# Recognition of human RBM12 by an antibody Fv

The target is human RNA-binding protein 12 (RBM12).

Target sequence: FCVYLKGLPFEAENKHVIDFFKKLDIVEDSIYIAYGPNGKATGEGFVEFRNEADYKAALCRHKQYMGNRFIQVHPITK

Starting heavy (HC) and light (LC) variable domains, each numbered sequentially: VH: QVQLVQSGAEVKKPGASVKVSCKASGYTFTDYYMNWVRQAPRQGLEWMGMINPSGGDTRLNQKFKDRVTMTRDTSTSTVYMELSSLRSEDTAVYYCARSYWDTGEYYFDYWGQGTLVTVSS VL: DIVMTQTPLSLSVTPGQPASISCRSSQSLLYSDGETYFYWYLHKPGQPPQLLIYEVSNRFSGVPDRFSGSGSGTDFTLKISRVEAEDVGVYYCMQGIELPYTFGGGTKVEIK

Co-folded model of the target and the binder:
């Protein structure tokens, strides 16, 4: 039960992903944030949920705010 | 029809607090952010923050975060904005305005009538 | 914060003549979804602000087709093809890509 994240703030860290999905049962060790050569987030990420109900709830947070920017939450097709 | 009705004008002294209400009707209250925007005399519009009425989570303009509290009461479909430690430069008309959070429609489609807050010594 | 710069500060327009208002942002308003989070509002005397144009060029419900928006990235324009008396007020641009939301300084439109 995995989602793909786009539009992450430049300063995004695992704690921001955890807070964005608060009250959902996320697999914290599955959090992945892509970083560029300068050590800053590139805007992409990934996170896994322990059950289908929380995965569906996570998709409903599409275009809600992390920090100063809203982010995209997409199902993973593969 | 969508309607946002705000509480009446207020006159305050510097250092006091003010609490402005915004009562929503004509739509599902918990489906939209409620934003607060102010306009000081001869100034432009300034966004102060917003509240998600579903959970009560807020996003505040950093300029005000230590002085602004936003709350809601879902049983009355009402949002409150409280501004503390008032200064003369806080004299403004304060508007509530809704925005839709689900589909990326982050514009303010309906606005309250405005509440004049005057801060004078 | 994203700075929004409007020009001109005021316009005095003969009824039936066109008007054009420019707005520039300090950063691109194009988001990773391909949409541009830029808006126009009108603040008429004695009324709250009202939405005119969303996402650069889309007229909000009930807005006459004499209003048109255009632009991309950081450079945006609102045009009124034939100004009417009911169009009097202050026009504001706004960005919605990044908190805090920020407005331009406003353009006052008057009939002469």
């Amino acid at each position: 039960f995995c989602v793909y994240l786009k539009g992450l703030p430049f300063e995004a860290e695992n704690k921001h992903v955890i807070d964005f999905f608060k009250k959902l049962d996320i697999v914290e060790d599955s959090i992945y944030i892509a970083y560029g050569p300068n050590g800053k987030a590139t805007g992409e990420g990934f996170v896994e949920f322990r059950n289908e109900a929380d995965y569906k709830a996570a998709l409903c947070r599409h275009k809600q705010y992390m920090g100063n920017r809203f982010i995209q939450v997409h199902p993973i097709t593969k | 029809q969508v309607q946002l009705v705000q509480s009446g004008a207020e006159v305050k002294k510097p250092g006091a607090s003010v609490k402005v209400s915004c009562k929503a009707s004509g739509y599902t209250f918990t489906d939209y952010y409620m934003n607060w925007v102010r306009q000081a005399p001869r100034q432009g519009l300034e966004w102060m923050g917003m509240i998600n009425p579903s959970g009560g989570d807020t996003r505040l303009n950093q300029k005000f975060k230590d002085r602004v509290t936003m709350t809601r009461d879902t049983s009355t479909s009402t949002v409150y904005m409280e501004l503390s430690s008032l200064r003369s430069e806080d004299t403004a008309v304060y508007y509530c305005a809704r925005s839709y959070w689900d589909t990326g429609e982050y514009y303010f489609d309906y606005w309250g009538q405005g509440t004049l807050v005057t801060v004078s010594s | 914060d994203i700075v929004m710069t409007q020009t001109p500060l005021s316009l005095s327009v003969t009824p039936g003549q066109p008007a054009s208002i420019s707005c520039r942002s300090s950063q691109s308003l194009l988001y990773s979804d391909g949409e541009t989070y830029f808006y126009w509002y009108l603040h008429k005397p004695g009324q709250p602000p009202q939405l005119l144009i969303y996402e650069v060029s889309n007229r909000f419900s009930g807005v006459p087709d004499r209003f048109s928006g255009s632009g991309s990235g950081t450079d945006f324009t609102l045009k009124i093809s034939r100004v009417e008396a009911e169009d009097v007020g202050v026009y504001y641009c706004m960005q919605g890509i990044e908190l805090p939301y920020t407005f331009g300084g406003g353009t006052k439109v008057e009939i002469k």

All structures and binding effects described here are computed predictions, not measurements.

## 1. Changes in CDR-H3 and CDR-L1

Think of HC W101L + LC S32T as roughly neutral for predicted binding. An indole gives way to a smaller aliphatic group, and a serine gains a methyl. Neither design can be placed reliably on the target, and the starting design remains the reference.

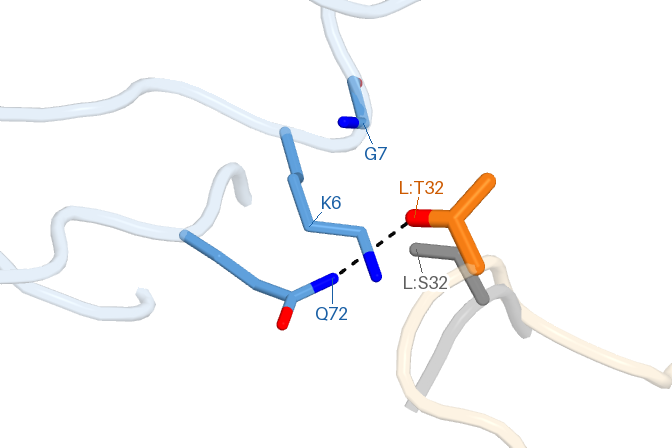
LC S32T near target K6, G7 and Q72, with the old side chain gray, the new one orange and target residues blue. Here and below, any dashes link polar atoms that lie close in one sampled model; the description keeps to bonds found in a majority of the models.

## 2. Changes in CDR-H3 and CDR-L3

HC E105Y + LC G96S yields a binder predicted to grip the target as poorly as the reference does. Trading a charge for an aromatic ring and a flexible glycine for serine leaves the binding mode unresolved.

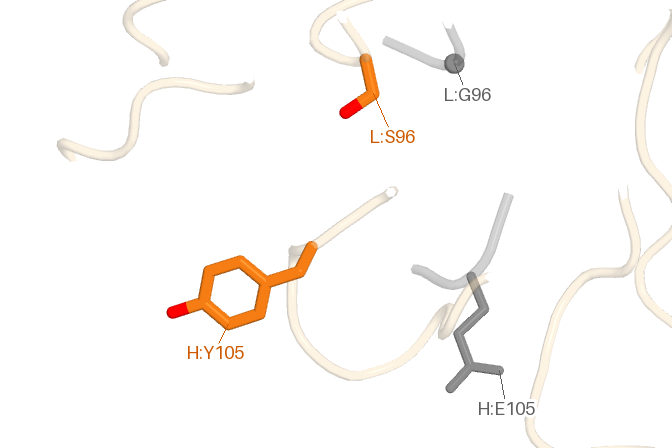
The changes LC G96S and HC E105Y.

## 3. Changes in CDR-H1 and CDR-L3

Carrying HC Y33W + LC G96S, the binder is expected to attach just as poorly as the reference. The same serine, now paired with a larger ring in CDR-H1, still gives no dependable contacts to interpret.

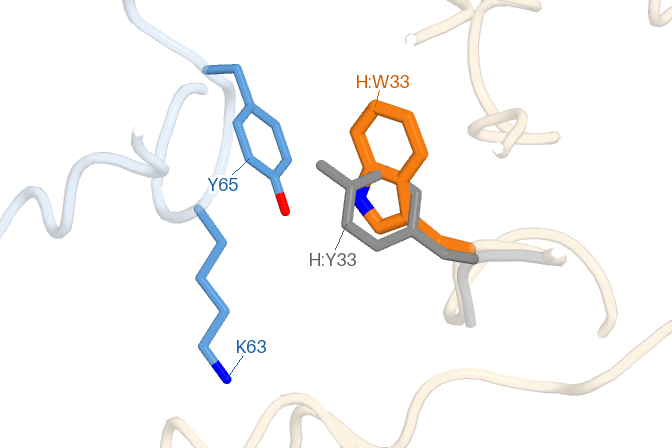
HC Y33W near target K63 and Y65, with the old binder overlaid on the new pose.

## 4. A change in CDR-L3

With LC L99Q in place, modelled binding is as poor as for the reference. Replacing a hydrophobic side chain with an amide produces no convincing complex, so the starting design stays.

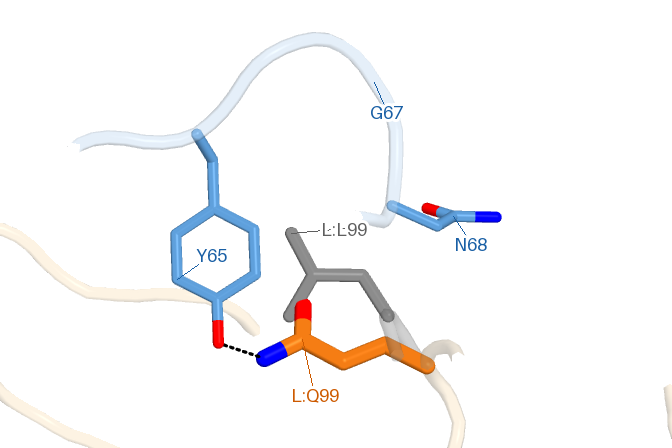
LC L99Q beside target Y65, G67 and N68.

## 5. Serines in CDR-H3 and CDR-L3

Think of HC D102S + LC G96S as a large upgrade to predicted binding. The mutant adopts a credible pose and becomes the reference. Yet HC S102 makes no lasting contact, and LC S96 only grazes target Y65 and F70.

The effect may therefore be indirect, perhaps through loop shape, since serine restricts the backbone more than glycine does. Neither change earns sole credit: LC G96S brings no gain in mutants 2 and 3, and HC D102S is untested alone.

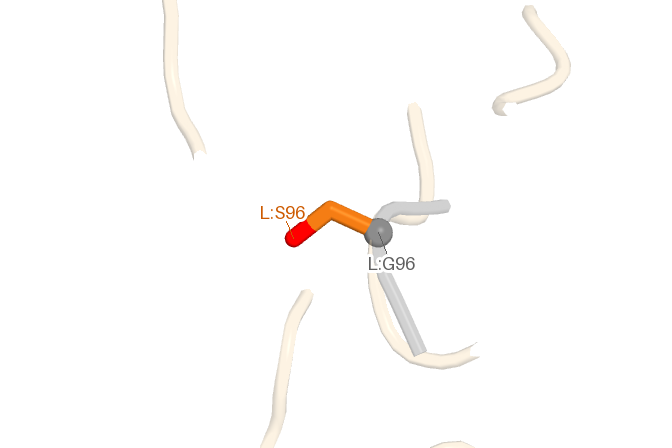
A close view of LC G96S.

## 6. Changes in CDR-H2 and CDR-H3

HC R59Y + HC S102D yields a binder predicted to grip less firmly than the reference. HC R59 lies against target Y65 and hydrogen-bonds to the target backbone at Y65 and G67. Tyrosine keeps the packing but loses both bonds, which plausibly need arginine's reach and multiple donors. The restored HC D102 brushes target H62.

Elsewhere, HC W101 loses its packing and backbone hydrogen bond with target Q64, while CDR-L1 rearranges its bonds around target K6, G7 and Q72. The setback cannot be assigned to one change.

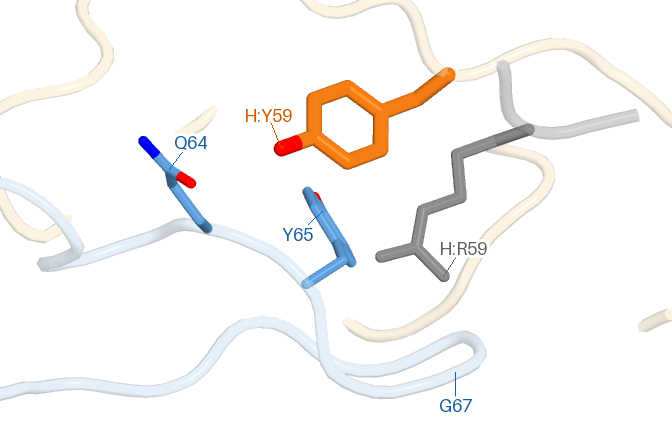
HC R59Y with target Q64, Y65 and G67.

## 7. Acidic residues in CDR-H3 and CDR-L1

Carrying HC S102D + LC D33E, the binder is expected to attach far less firmly than the reference, and its pose becomes uncertain. In the reference, HC S102 has no stable partner, whereas LC D33 forms a salt bridge with target K63. Glutamate keeps the charge but adds a methylene, which may spoil that fit, although the HC change could also contribute.

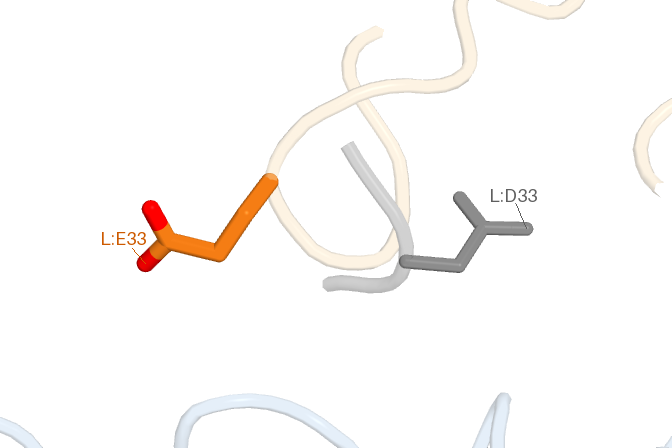
LC D33E, with the old binder overlaid on the new pose.

## 8. Changes in CDR-H2 and CDR-L2

With HC G55E + LC V56G in place, computed binding is about the same as for the reference, which is retained. Neither original residue engages the target steadily, nor does LC G56. HC E55 gains a salt bridge to target K23, but exposed ion pairs often barely repay the cost of shedding water, which may apply here.

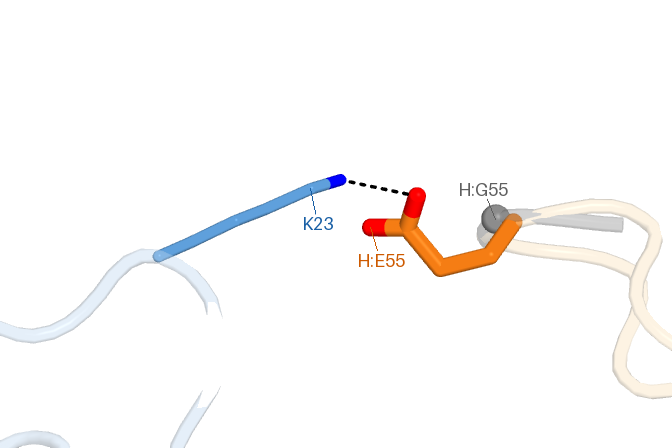
HC G55E and target K23.

## 9. Changes in CDR-H2 and CDR-L1

Think of HC G55E + HC D57E + LC Q27E + LC S32T as a predicted upgrade to binding. All four changes enter the reference. LC T32 keeps serine's hydrogen bond to target Q72 and adds one from its own backbone to target K6. Threonine's branching may steady the loop while preserving the hydroxyl, though the same change brings no gain in mutant 1.

LC E27, like the glutamine before it, only skims target R69. HC positions 55 and 57 have no persistent contacts before or after, so the bridge to target K23 does not recur. The individual contributions remain unseparated.

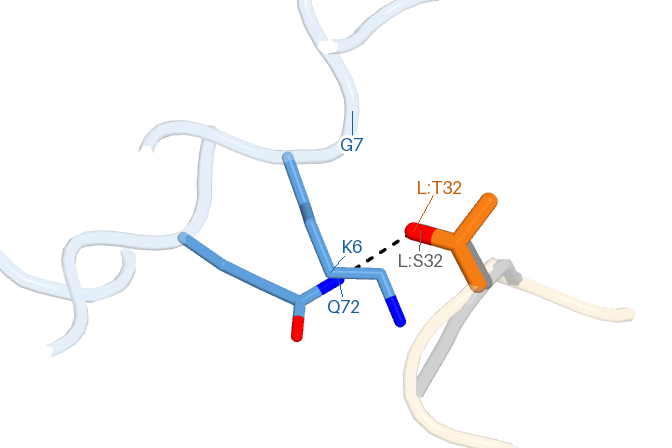
LC S32T among target K6, G7 and Q72.

## 10. Tyrosine exchanges in CDR-H1, CDR-L1 and CDR-L3

HC Y33V + LC Y31S + LC E98Y yields a binder predicted to grip far less firmly than the reference, with no trustworthy pose. In the reference, LC Y31 rests against target F70 and Q72 and hydrogen-bonds to the F70 backbone. LC E98 packs and forms a salt bridge with target R69, while HC Y33 lightly contacts target Q64 and Y65.

Serine lacks tyrosine's reach and flat surface, and tyrosine lacks glutamate's charge. Either LC change could thus account for the loss, and the smaller HC V33 may add to it.

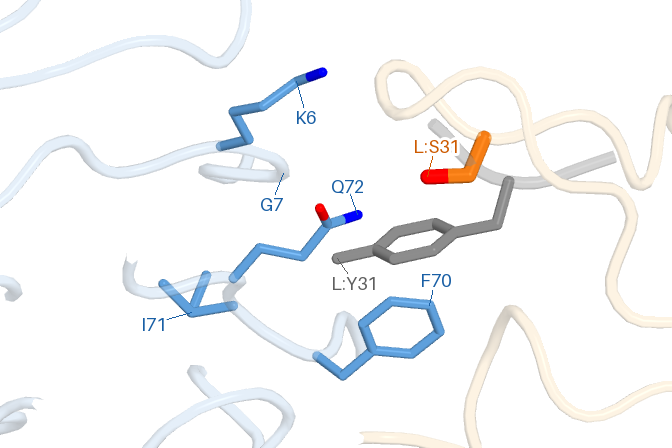
LC Y31S with target K6, G7, F70, I71 and Q72.

## 11. Changes across the HC loops

Carrying HC D31S + HC N52Q + HC Y100G + HC S102D + HC E105T, the binder is expected to attach more firmly, and it becomes the reference. Of the old residues, only HC S102 even grazes the target, at Q64, and none of the new ones makes a stable contact.

The differences appear elsewhere. HC W101 adds a hydrogen bond to target Q64 and LC T32 settles against target K6, while HC G104 loses its backbone bond to target K63. Smaller side chains at HC 100 and 105 may let CDR-H3 reseat. The return of HC D102 shows that serine is not essential there.

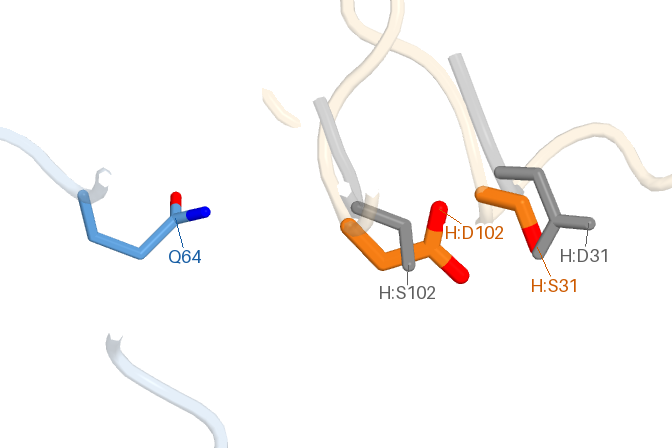
HC S102D and HC D31S, shown with target Q64.

## 12. Polar residues in CDR-H2 and CDR-H3

With HC Q52H + HC T105S in place, predicted binding is weaker than for the reference. HC H52 makes a glancing contact with target Q64 that glutamine lacks, while neither residue at HC 105 engages the target. The newly gained HC W101 bond to target Q64 disappears, as does LC T32 packing against target K6. A small shift in seating is possible, but either change could cause it.

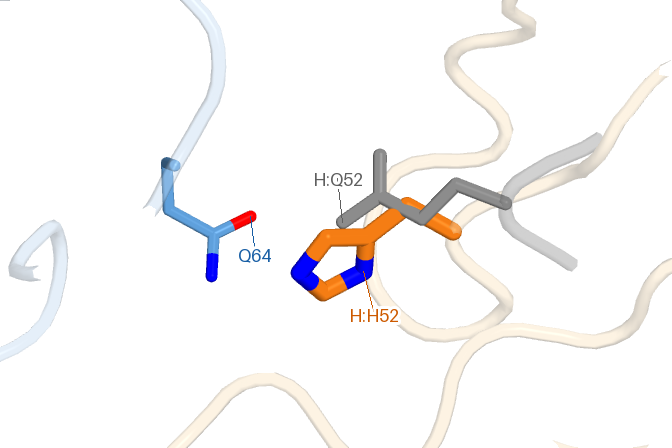
HC Q52H beside target Q64.

## 13. An acid in CDR-H2 and a ring in CDR-H3

Think of HC S54D + HC T105Y as a downgrade in predicted binding from the reference. Neither position holds a target contact before or after, and LC E27 even gains a salt bridge to target R69. The contacts do not explain this result.

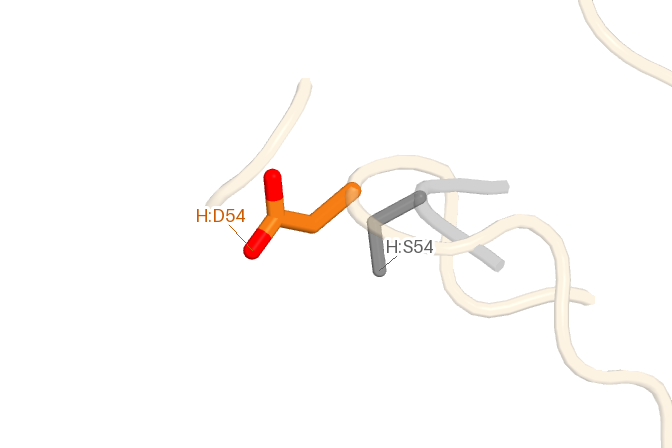
A close view of HC S54D.

## 14. Changes in CDR-L2

LC E55L + LC F60A yields a binder predicted to grip about as firmly as the reference, which stands. Neither position has a steady target partner in either design. HC R59 loses its bond to the target G67 backbone, and HC W101 loses its hydrogen bonds to target Q64. Their loss at no clear cost cautions against explaining mutants 6, 11 and 12 by those bonds alone.

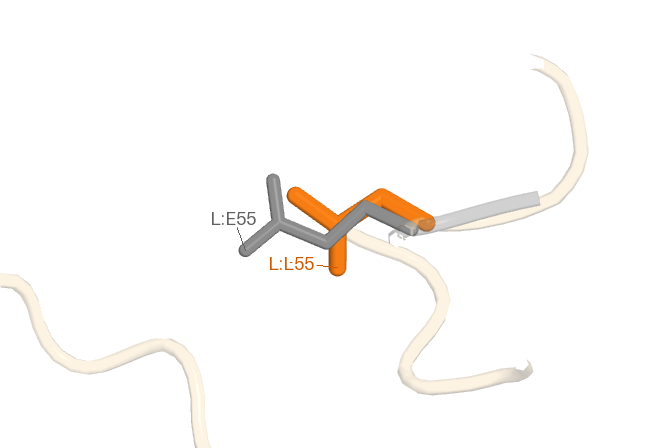
A close view of LC E55L.

## The resulting design

Mutant 11 is the best overall, with far better predicted binding than the start and an interface modelled with moderate confidence. It carries HC D31S + N52Q + G55E + D57E + Y100G + E105T and LC Q27E + S32T + G96S.

Final sequence: VH: QVQLVQSGAEVKKPGASVKVSCKASGYTFTSYYMNWVRQAPRQGLEWMGMIQPSEGETRLNQKFKDRVTMTRDTSTSTVYMELSSLRSEDTAVYYCARSGWDTGTYYFDYWGQGTLVTVSS VL: DIVMTQTPLSLSVTPGQPASISCRSSESLLYTDGETYFYWYLHKPGQPPQLLIYEVSNRFSGVPDRFSGSGSGTDFTLKISRVEAEDVGVYYCMQSIELPYTFGGGTKVEIK

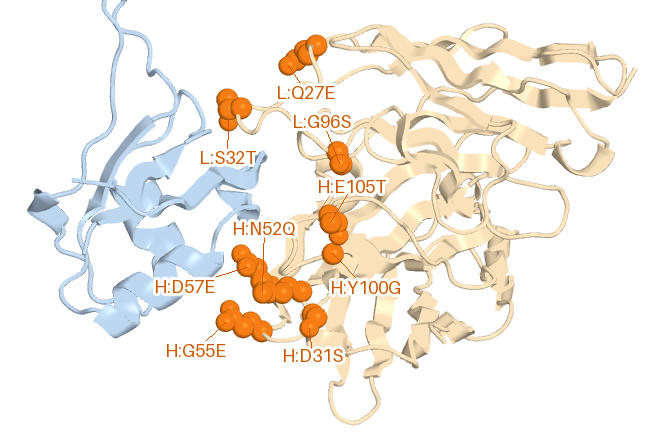
The whole complex, with the target pale blue, the binder pale orange and side chains that differ from the start as orange spheres.

## What RBM12 asks of a binder

The predictions favor aromatic and hydrophobic side chains over target Y65 and F70, both on strands. HC Y33, HC M50, HC Y106 and LC L99 surround the former, and LC Y31, LC Y37 and HC Y106 cover the latter. Tyrosine suits this surface because it can both pack and hydrogen-bond. HC W101 supplies a broad ring against target Q64, and HC R59 offers long-reaching donors to the nearby target backbone.

They also favor acids matched to the target's basic residues, with the short LC D33 at target K63 and the longer LC E98 at target R69. A small hydroxyl residue at LC 32 serves target K6 and Q72. These preferences rest on modelled contacts and combined changes, as does the apparent value of supporting residues such as LC S96.

The changes to avoid are those seen in mutants with weaker predicted binding, especially shrinking LC Y31, neutralizing LC E98, lengthening LC D33 or replacing HC R59 with tyrosine. An extra peripheral salt bridge is no assurance of a gain, whereas loop residues with little target contact change in every predicted improvement.